The target was the nucleoside deaminase from Haloprofundus.

Target sequence: MSSPNFDDFDHESHIREAFALAREAAGRGDRPFGSVLVRDDDIVEADSNRVVTENDIRRHPELHLAYRACREYDSAERAEMVMYTSTEPCPMCAGGMTSAGFGRVVYSVGGDEISEFTGSGPSVRSAEILDGTTSVVGPVLNDEGREIHREFDW

Starting nanobody, numbered sequentially along the chain: QVQLQESGGGSVQPGGSLTLSCAASGYTSNIFRMGWFRQAPGKENEGVAAIRAVSGKTTYADSVKGRFTISRDNAKDTVYLRMNSLKPEDTAIYYCASLSYDSDTSRVKYYWGQGTQVTVSS

Backbone model:
């Protein structure tokens, strides 16, 4: 069947699940980032950042989910998915996501905002990288997402 | 790990009512959805009702709409299935299930209770 109507998905609920995963990552000693993949308004995959605790720069949740989705779902299935993520995918993750072909990514905290917390931010926004592949939507629940970064000891 | 404990099953006459409950324990902070499945003898597993952890949104199988109601307690650790106007075809083992993030495997998984029997017979 054609693309689902992504606008009917429960965006705020899914973003809040990404926040819970971000807080889980922080509690473990990783940076506070979390993501879910949603199909037919149901969460089918989830991940939290594990870069520090696994010593693996590939363990941004967005990139890891793109990797797993490419292995486990065909392209038509991936096109029906929306990624909900606590922070806009960085250039590394967005680059990997071009291979996954998700229908949409929805973020809470933008890449242009992250430098307030980390001291640096990406020179290229995810929408530029994903143009023609995945629509990029945000911010959603921005104040809540920013609070996670304020709580974190950067 | 999420652990699920069902209760409330039993026998009832057609038209009767029962309420099932399911209590979750363990690491419940990553539960995305809880609900009920059922399996009648010789039939496939069927989703009955579910409630989302964050939004509280509910879904129902067509066969139970208007008769069954899923709800949860304020702590979100227990879900209930109120079953009204029960029919013989509702006879099944009812399983509580949670769709949860398993941090050990970084996977979304279903966790299942042991099941509780509901029997509707005249």
């Amino acid at each position: 069947m054609s693309s689902p109507n992504f606008d009917d998905f429960d965006h705020e609920s899914h973003i809040r699940e990404a926040f819970a995963l971000a807080r889980e990552a922080a509690g473990r000693g990783d940076r506070p980032f979390g993501s879910v993949l949603v199909r037919d308004d149901d969460i089918v995959e989830a991940d939290s950042n594990r870069v520090v605790t696994e010593n693996d720069i590939r363990r941004h949740p967005e990139l890891h989910l793109a990797y797993r989705a490419c292995r486990e779902y065909d392209s038509a299935e991936r096109a029906e998915m929306v990624m909900y993520t606590s922070t806009e995918p960085c250039p590394m993750c967005a680059g990997g996501m071009t291979s996954a072909g998700f229908g949409r990514v929805v973020y809470s905290v933008g890449g242009d905002e992250i430098s307030e917390f980390t001291g640096s931010g990406p020179s290229v926004r995810s929408a530029e990288i994903l143009d023609g592949t995945t629509s990029v939507v945000g911010p959603v629940l921005n104040d809540e997402g920013r609070e996670i970064h304020r709580e974190f000891d950067w | 790990q999420v652990q699920l404990q069902e209760s409330g099953g039993g026998s009832v006459q057609p038209g009767g009512s029962l309420t099932l409950s399911c209590a979750a324990s363990g690491y419940t902070s990553n539960i995305f959805r809880m609900g009920w499945f059922r399996q009648a003898p010789g039939k496939e597993n069927e989703g009955v009702a579910a409630i989302r952890a964050v939004s509280g949104k509910t879904t129902y199988a067509d066969s139970v709409k208007g008769r069954f109601t899923i709800s949860r307690d304020n702590a979100k650790d227990t879900v209930y299935l109120r079953m009204n106007s029960l029919k013989p075809e509702d006879t099944a083992i009812y399983y509580c299930a949670s769709l949860s993030y398993d941090s050990d495997t970084s996977r979304v998984k279903y966790y299942w209770g042991q099941g509780t029997q509901v029997t509707v017979s005249s």

All structures and effects on binding described here were computed from models of the complex, and none was measured.

## Design 1

Editing the starting nanobody from R to Y at position 52 (CDR2) and S to G at position 103 (CDR3) left predicted binding about the same. R52 had formed salt bridges with target D41 and D42 and hydrogen bonded to the D41 backbone, whereas Y52 only hydrogen bonded to D42. G103 kept the bond to target R50, which ran through the binder's backbone and needed no side chain. The starting sequence remained the template.

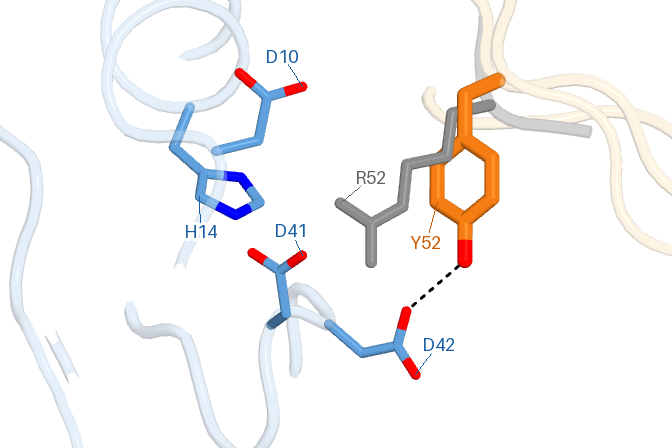
R to Y at position 52 near target D41 and D42, with the old side chain gray, the new one orange and target residues blue. These views use one predicted model apiece and draw its polar contacts as dashes; the discussion ignores those that don't recur across predictions.

## Design 2

R to Y at position 33 (CDR1), with S to D at position 106 (CDR3), gave a large predicted loss. In the template, R33 paired with target D42, and S106 hydrogen bonded to target R50 and, through its backbone, R68. The variant could not be placed reliably on the target, so neither edit could be singled out.

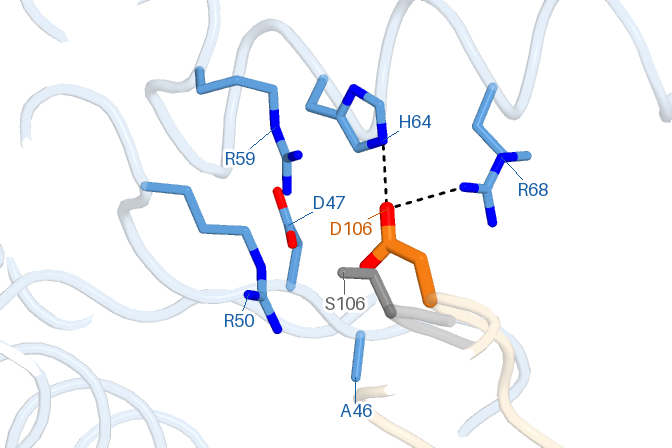
S to D at position 106, with target D47, R50, R59 and R68.

## Design 3

N to I at position 30 (CDR1) and D to E at position 104 (CDR3) were together predicted to improve binding. N30 had hydrogen bonded to target E24, while I30 rested against A20 and L21 on the same helix. Covering this nonpolar patch plausibly helped, since position 104 made no lasting contact before or after, although the edits were not tested separately. This design became the template.

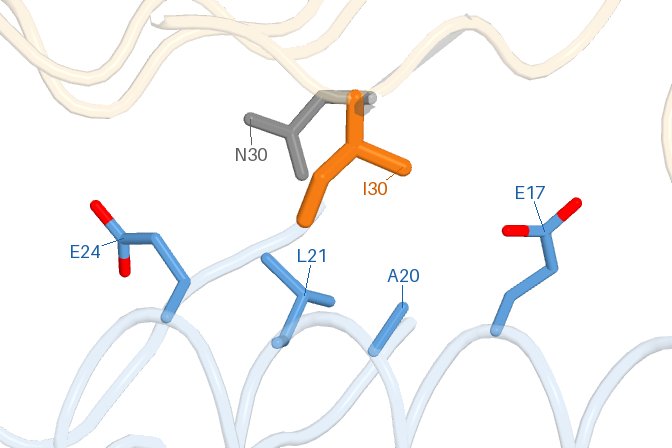
N to I at position 30, beside target A20, L21 and E24.

## Design 4

With Y to R at position 101 and R to L at position 107, both in CDR3, the design came out behind in the prediction. Y101 had lain against target L21, A46 and D47 and hydrogen bonded to R50. R101 formed a salt bridge with D47 but left L21 and brought positive charge close to R50. L107 replaced arginine's salt bridges to target E45 and E72 with only a backbone hydrogen bond to E45. New contacts elsewhere, to target D10 and E24, apparently did not compensate.

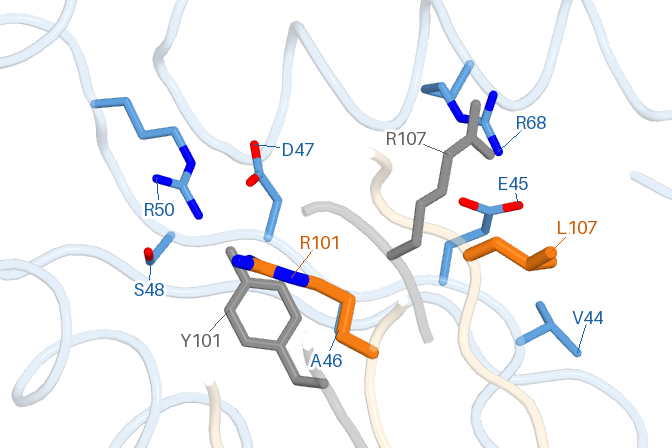
Y to R at position 101 and R to L at position 107, with target E45, A46, D47, R50 and R68.

## Design 5

F to E at position 32 (CDR1), combined with S to F at position 55 (CDR2), was computed to be highly unfavorable. F32 had nestled among target E17, I43 and A46, whereas S55 only grazed D10 and S13. No dependable complex was obtained. A carboxylate would probably be ill suited to a partly nonpolar site beside E17, though the bulk added at 55 may also have contributed.

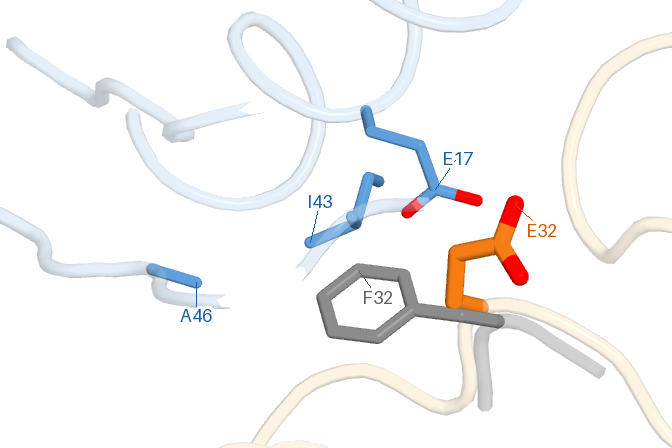
F to E at position 32, with target E17, I43 and A46.

## Design 6

The pairing of F to K at position 32 and R to E at position 107 was predicted to impair binding severely. The binding mode was uncertain, leaving only the old contacts as a guide. Lysine removed the ring that had covered target I43 and A46, and glutamate reversed the charge that had complemented target E45 and E72.

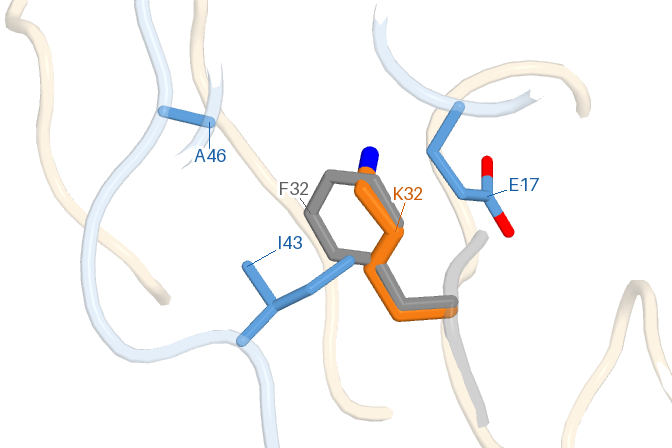
F to K at position 32, with the variant overlaid on the earlier design's pose near target E17, I43 and A46.

## Design 7

A predicted loss followed V to I at position 54 (CDR2) and Y to S at position 101. V54 had touched target R16 and E17, and I54 retained only E17. S101 made no consistent contact, probably being too short to reach the surface from L21 to R50 that tyrosine had spanned. Binder S106 also lost its backbone bond to target R68.

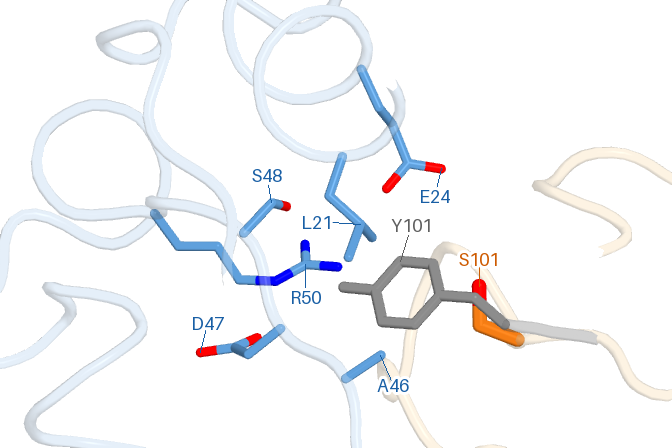
Y to S at position 101, with target L21, A46, D47 and R50.

## Design 8

Y to W at position 101, with S to G at position 103, made little difference to predicted binding. W101 lay across target L21, E24, A46 and S48 and hydrogen bonded to the A46 backbone, while G103 kept the backbone bond to R50. The hydrogen bonds from binder positions 101 and 106 to R50 disappeared, yet another large aromatic ring seemed an adequate substitute. The template stayed unchanged.

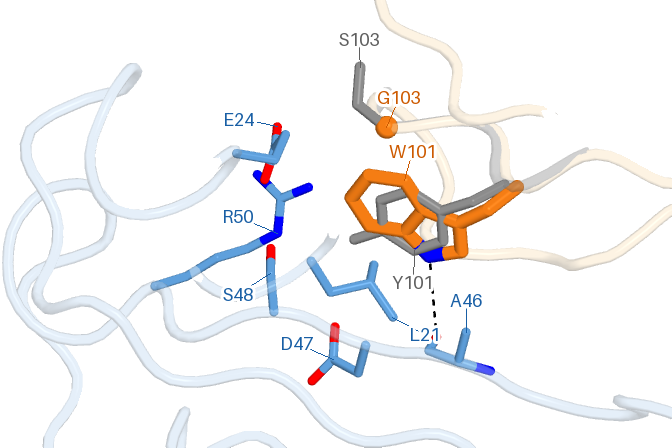
Y to W at position 101 and S to G at position 103, with target L21, E24, A46, S48 and R50.

## Design 9

The design carrying F to L at position 32 and R to F at position 107 was expected to be a much weaker binder. Its placement was too uncertain to assign contacts. Leucine preserved nonpolar character but might have filled the space by target I43 and A46 less well, and phenylalanine could not form salt bridges with target E45 and E72.

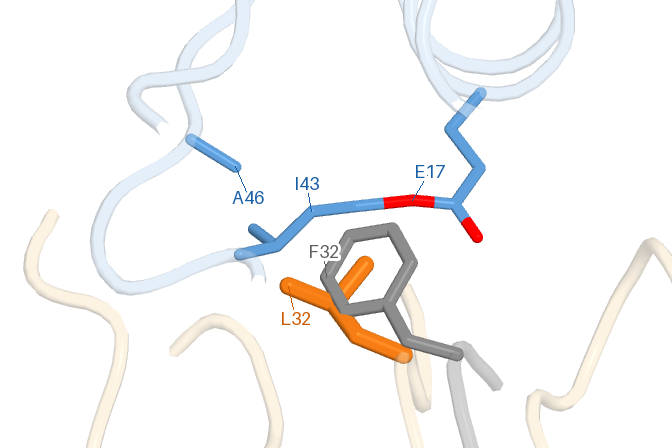
F to L at position 32, with target E17, I43 and A46.

## Design 10

Y to N at position 101 and R to W at position 107 put the design far behind in the prediction. No credible complex emerged. The edits removed both the ring over target L21 and A46 and the charge facing target E45 and E72, which may have left CDR3 poorly anchored.

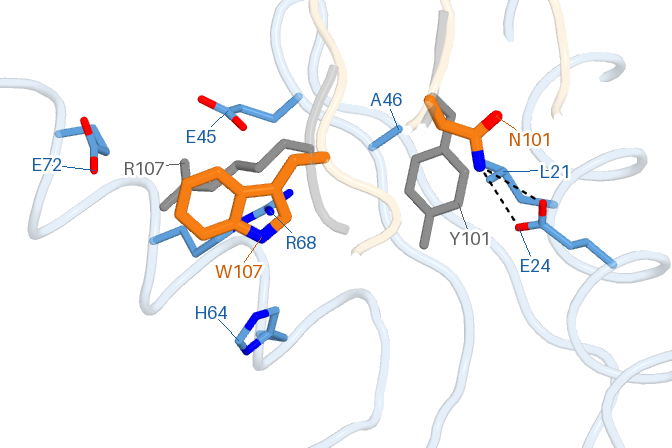
R to W at position 107 and Y to N at position 101, with target L21, A46, E45, R68 and E72.

## Design 11

L to F at position 99 and S to D at position 103, both in CDR3, were roughly neutral in the prediction. F99 pressed against target I43, which leucine had only brushed. D103 kept the backbone bond to target R50 and added salt bridges to R28 and R50, but sat near the like charge of E24. Binder R33 also lost its pairing with target D42. These changes may have canceled out, and the template was retained.

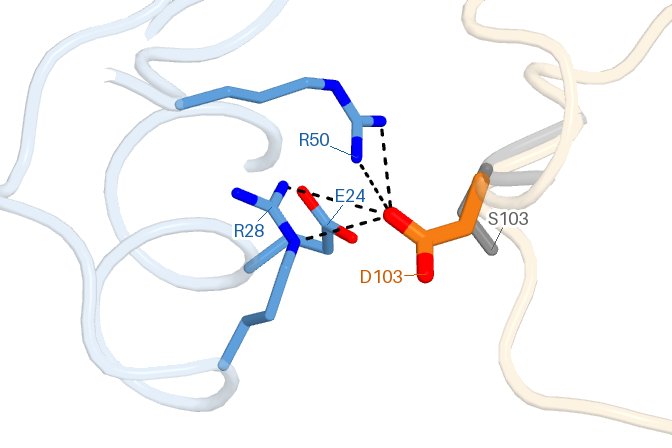
S to D at position 103, among target E24, R28 and R50.

## Design 12

For R to W at position 33 and Y to K at position 101, the result was a large predicted loss. The model gave no trustworthy arrangement to inspect. Tryptophan could not reproduce the salt bridge to target D42, and lysine, like arginine earlier, would have exchanged an aromatic ring for a positive charge near target R50.

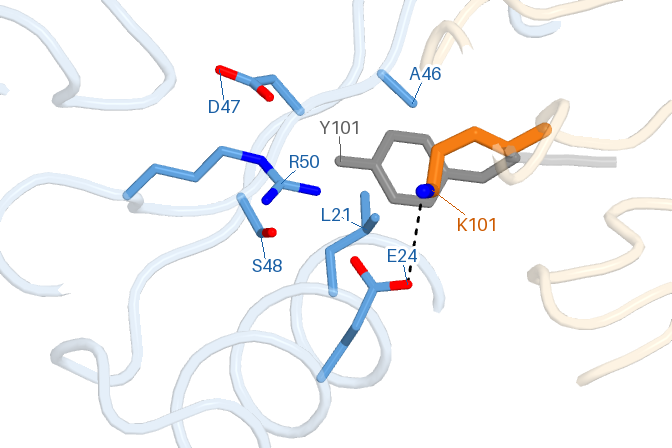
Y to K at position 101, with target L21, A46, D47 and R50.

## Design 13

A to V at position 53 (CDR2), with T to S at position 105 (CDR3), produced a predicted gain. A53 had skimmed target E17, whereas V53 had no persistent contact. S105 lightly touched target R68, where T105 had made no regular contact. These marginal differences did not explain the outcome. The design became the new template.

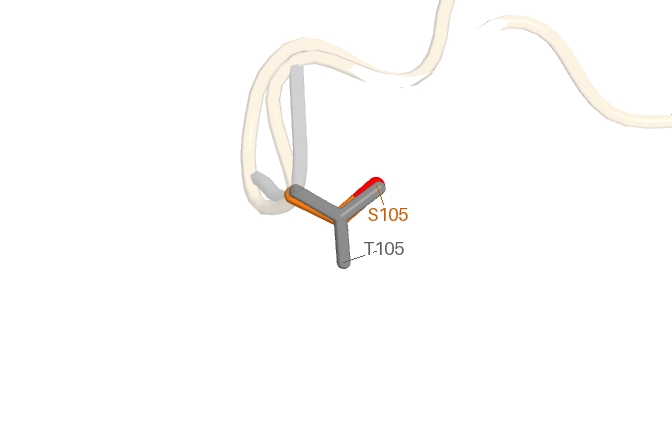
T to S at position 105, with no target residue near enough to be drawn.

## Design 14

R to N at position 52 and R to D at position 107 were computed to be strongly unfavorable. The variant had no well-defined position on the target. Both arginines had faced acidic target residues, D41 and D42 for R52 and E45 and E72 for R107. Because losing the charge at 52 had been tolerated in design 1, the reversal at 107 was the likelier cause, though it was not isolated.

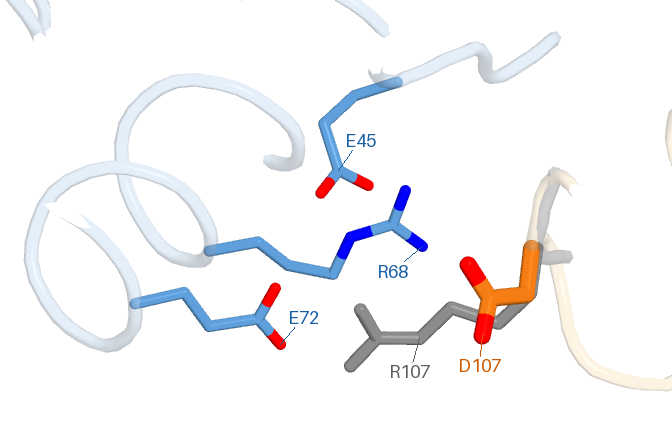
R to D at position 107, with target E45, R68 and E72.

## Design 15

S to D at position 103, together with S to W at position 106, was predicted to impair binding greatly. In this template S103 hydrogen bonded to target E24 and, through its backbone, R50. D103 lost these bonds and placed like charge by E24. W106 leaned on target R50, E54 and R59 but gave up serine's hydrogen bond to R50. Binder R52 also lost its salt bridge to target D42, suggesting that the bulky ring had shifted the nanobody.

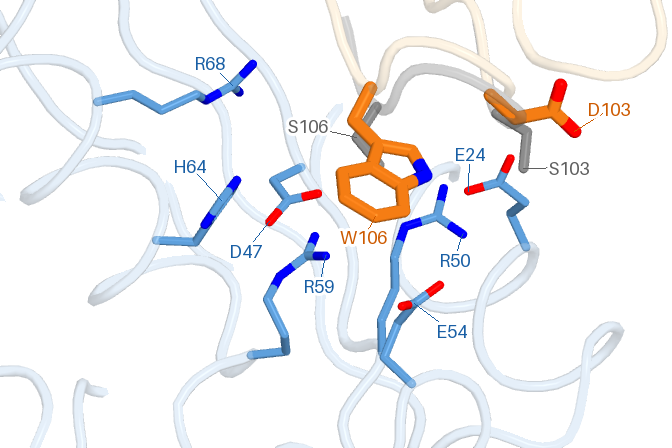
S to W at position 106 and S to D at position 103, with target E24, R50, E54, R59 and R68.

## Design 16

With S to R at position 106 and V to T at position 108 (CDR3), the design was expected to be a far weaker binder. R106 reached target E54 to form a salt bridge, but lost the hydrogen bond to R50 and lay near the positive charges of R50 and R59. The more polar T108 made only glancing contact with the target strand at E45 and A46, where valine had sat snugly. Either change could have been responsible.

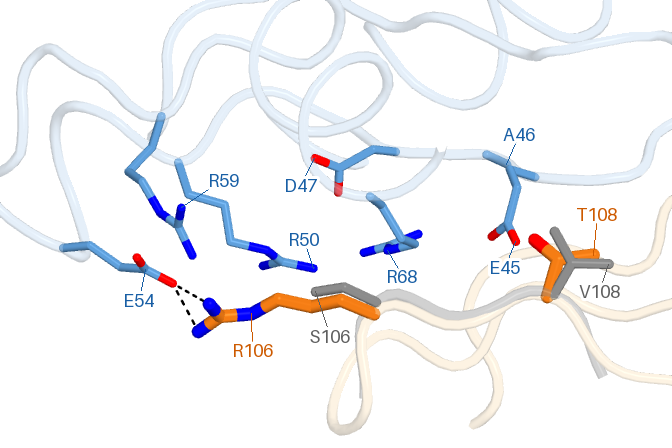
S to R at position 106 and V to T at position 108, with target E45, A46, R50, E54 and R59.

## Design 17

R to L at position 33 and S to R at position 103 came out behind in the prediction. L33 lost the salt bridge to target D42 and found no stable partner. R103 turned serine's hydrogen bond to target E24 into a salt bridge and kept the backbone bond to R50. The contacts pointed toward position 33, although design 11 had lost the same pairing with little net effect.

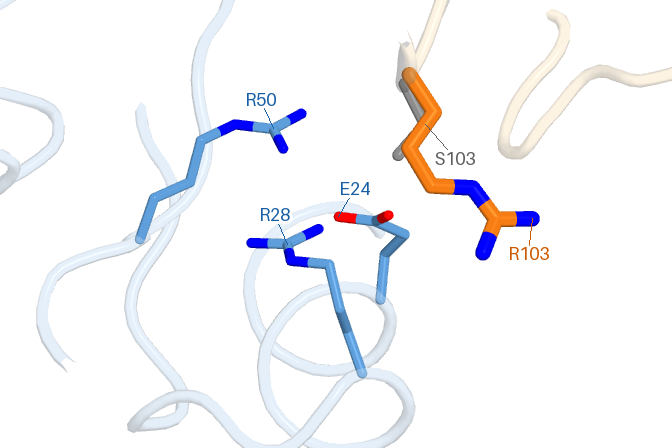
S to R at position 103, with target E24, R28 and R50.

## What the predictions favored

Design 13 was the best overall and was expected to be a much stronger binder than the starting nanobody, with a confidently modeled interface. It carried N to I at position 30, A to V at position 53, D to E at position 104 and T to S at position 105.

Final sequence: QVQLQESGGGSVQPGGSLTLSCAASGYTSIIFRMGWFRQAPGKENEGVAAIRVVSGKTTYADSVKGRFTISRDNAKDTVYLRMNSLKPEDTAIYYCASLSYDSESSRVKYYWGQGTQVTVSS

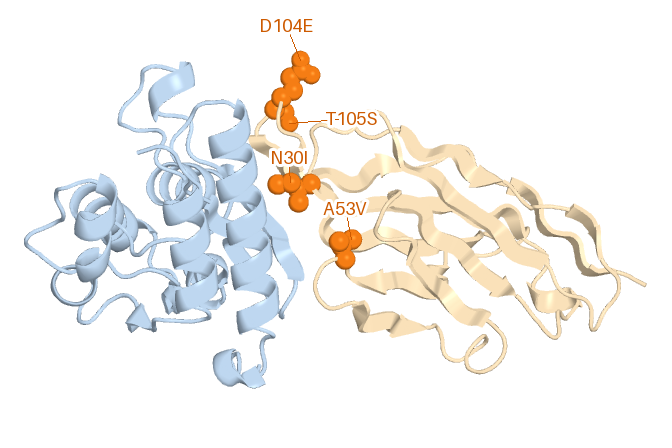
The final complex, with the target pale blue, the binder pale orange and side chains differing from the start as orange spheres.

Because edits came in pairs, preferences at single positions remained inferences. The predictions favored nonpolar coverage of the target's helix and neighboring strand: binder I30 on A20 and L21, F32 by I43 and A46, V54 by R16 and E17, and V108 on E45 and A46. Position 101 suited a large aromatic residue, Y or W, across target L21 and A46.

Positive charge was favored at binder position 107, facing target E45 and E72, and at 33, facing D42, while 52 tolerated tyrosine. Position 106 suited a small serine that hydrogen bonded to target R50. Position 103 was more permissive in designs that preserved its backbone bond to R50.

The predictions argued against replacing binder F32, R33 or R107, putting small or positively charged residues at 101, and adding bulk or charge at 106, even where the new side chain gained a salt bridge.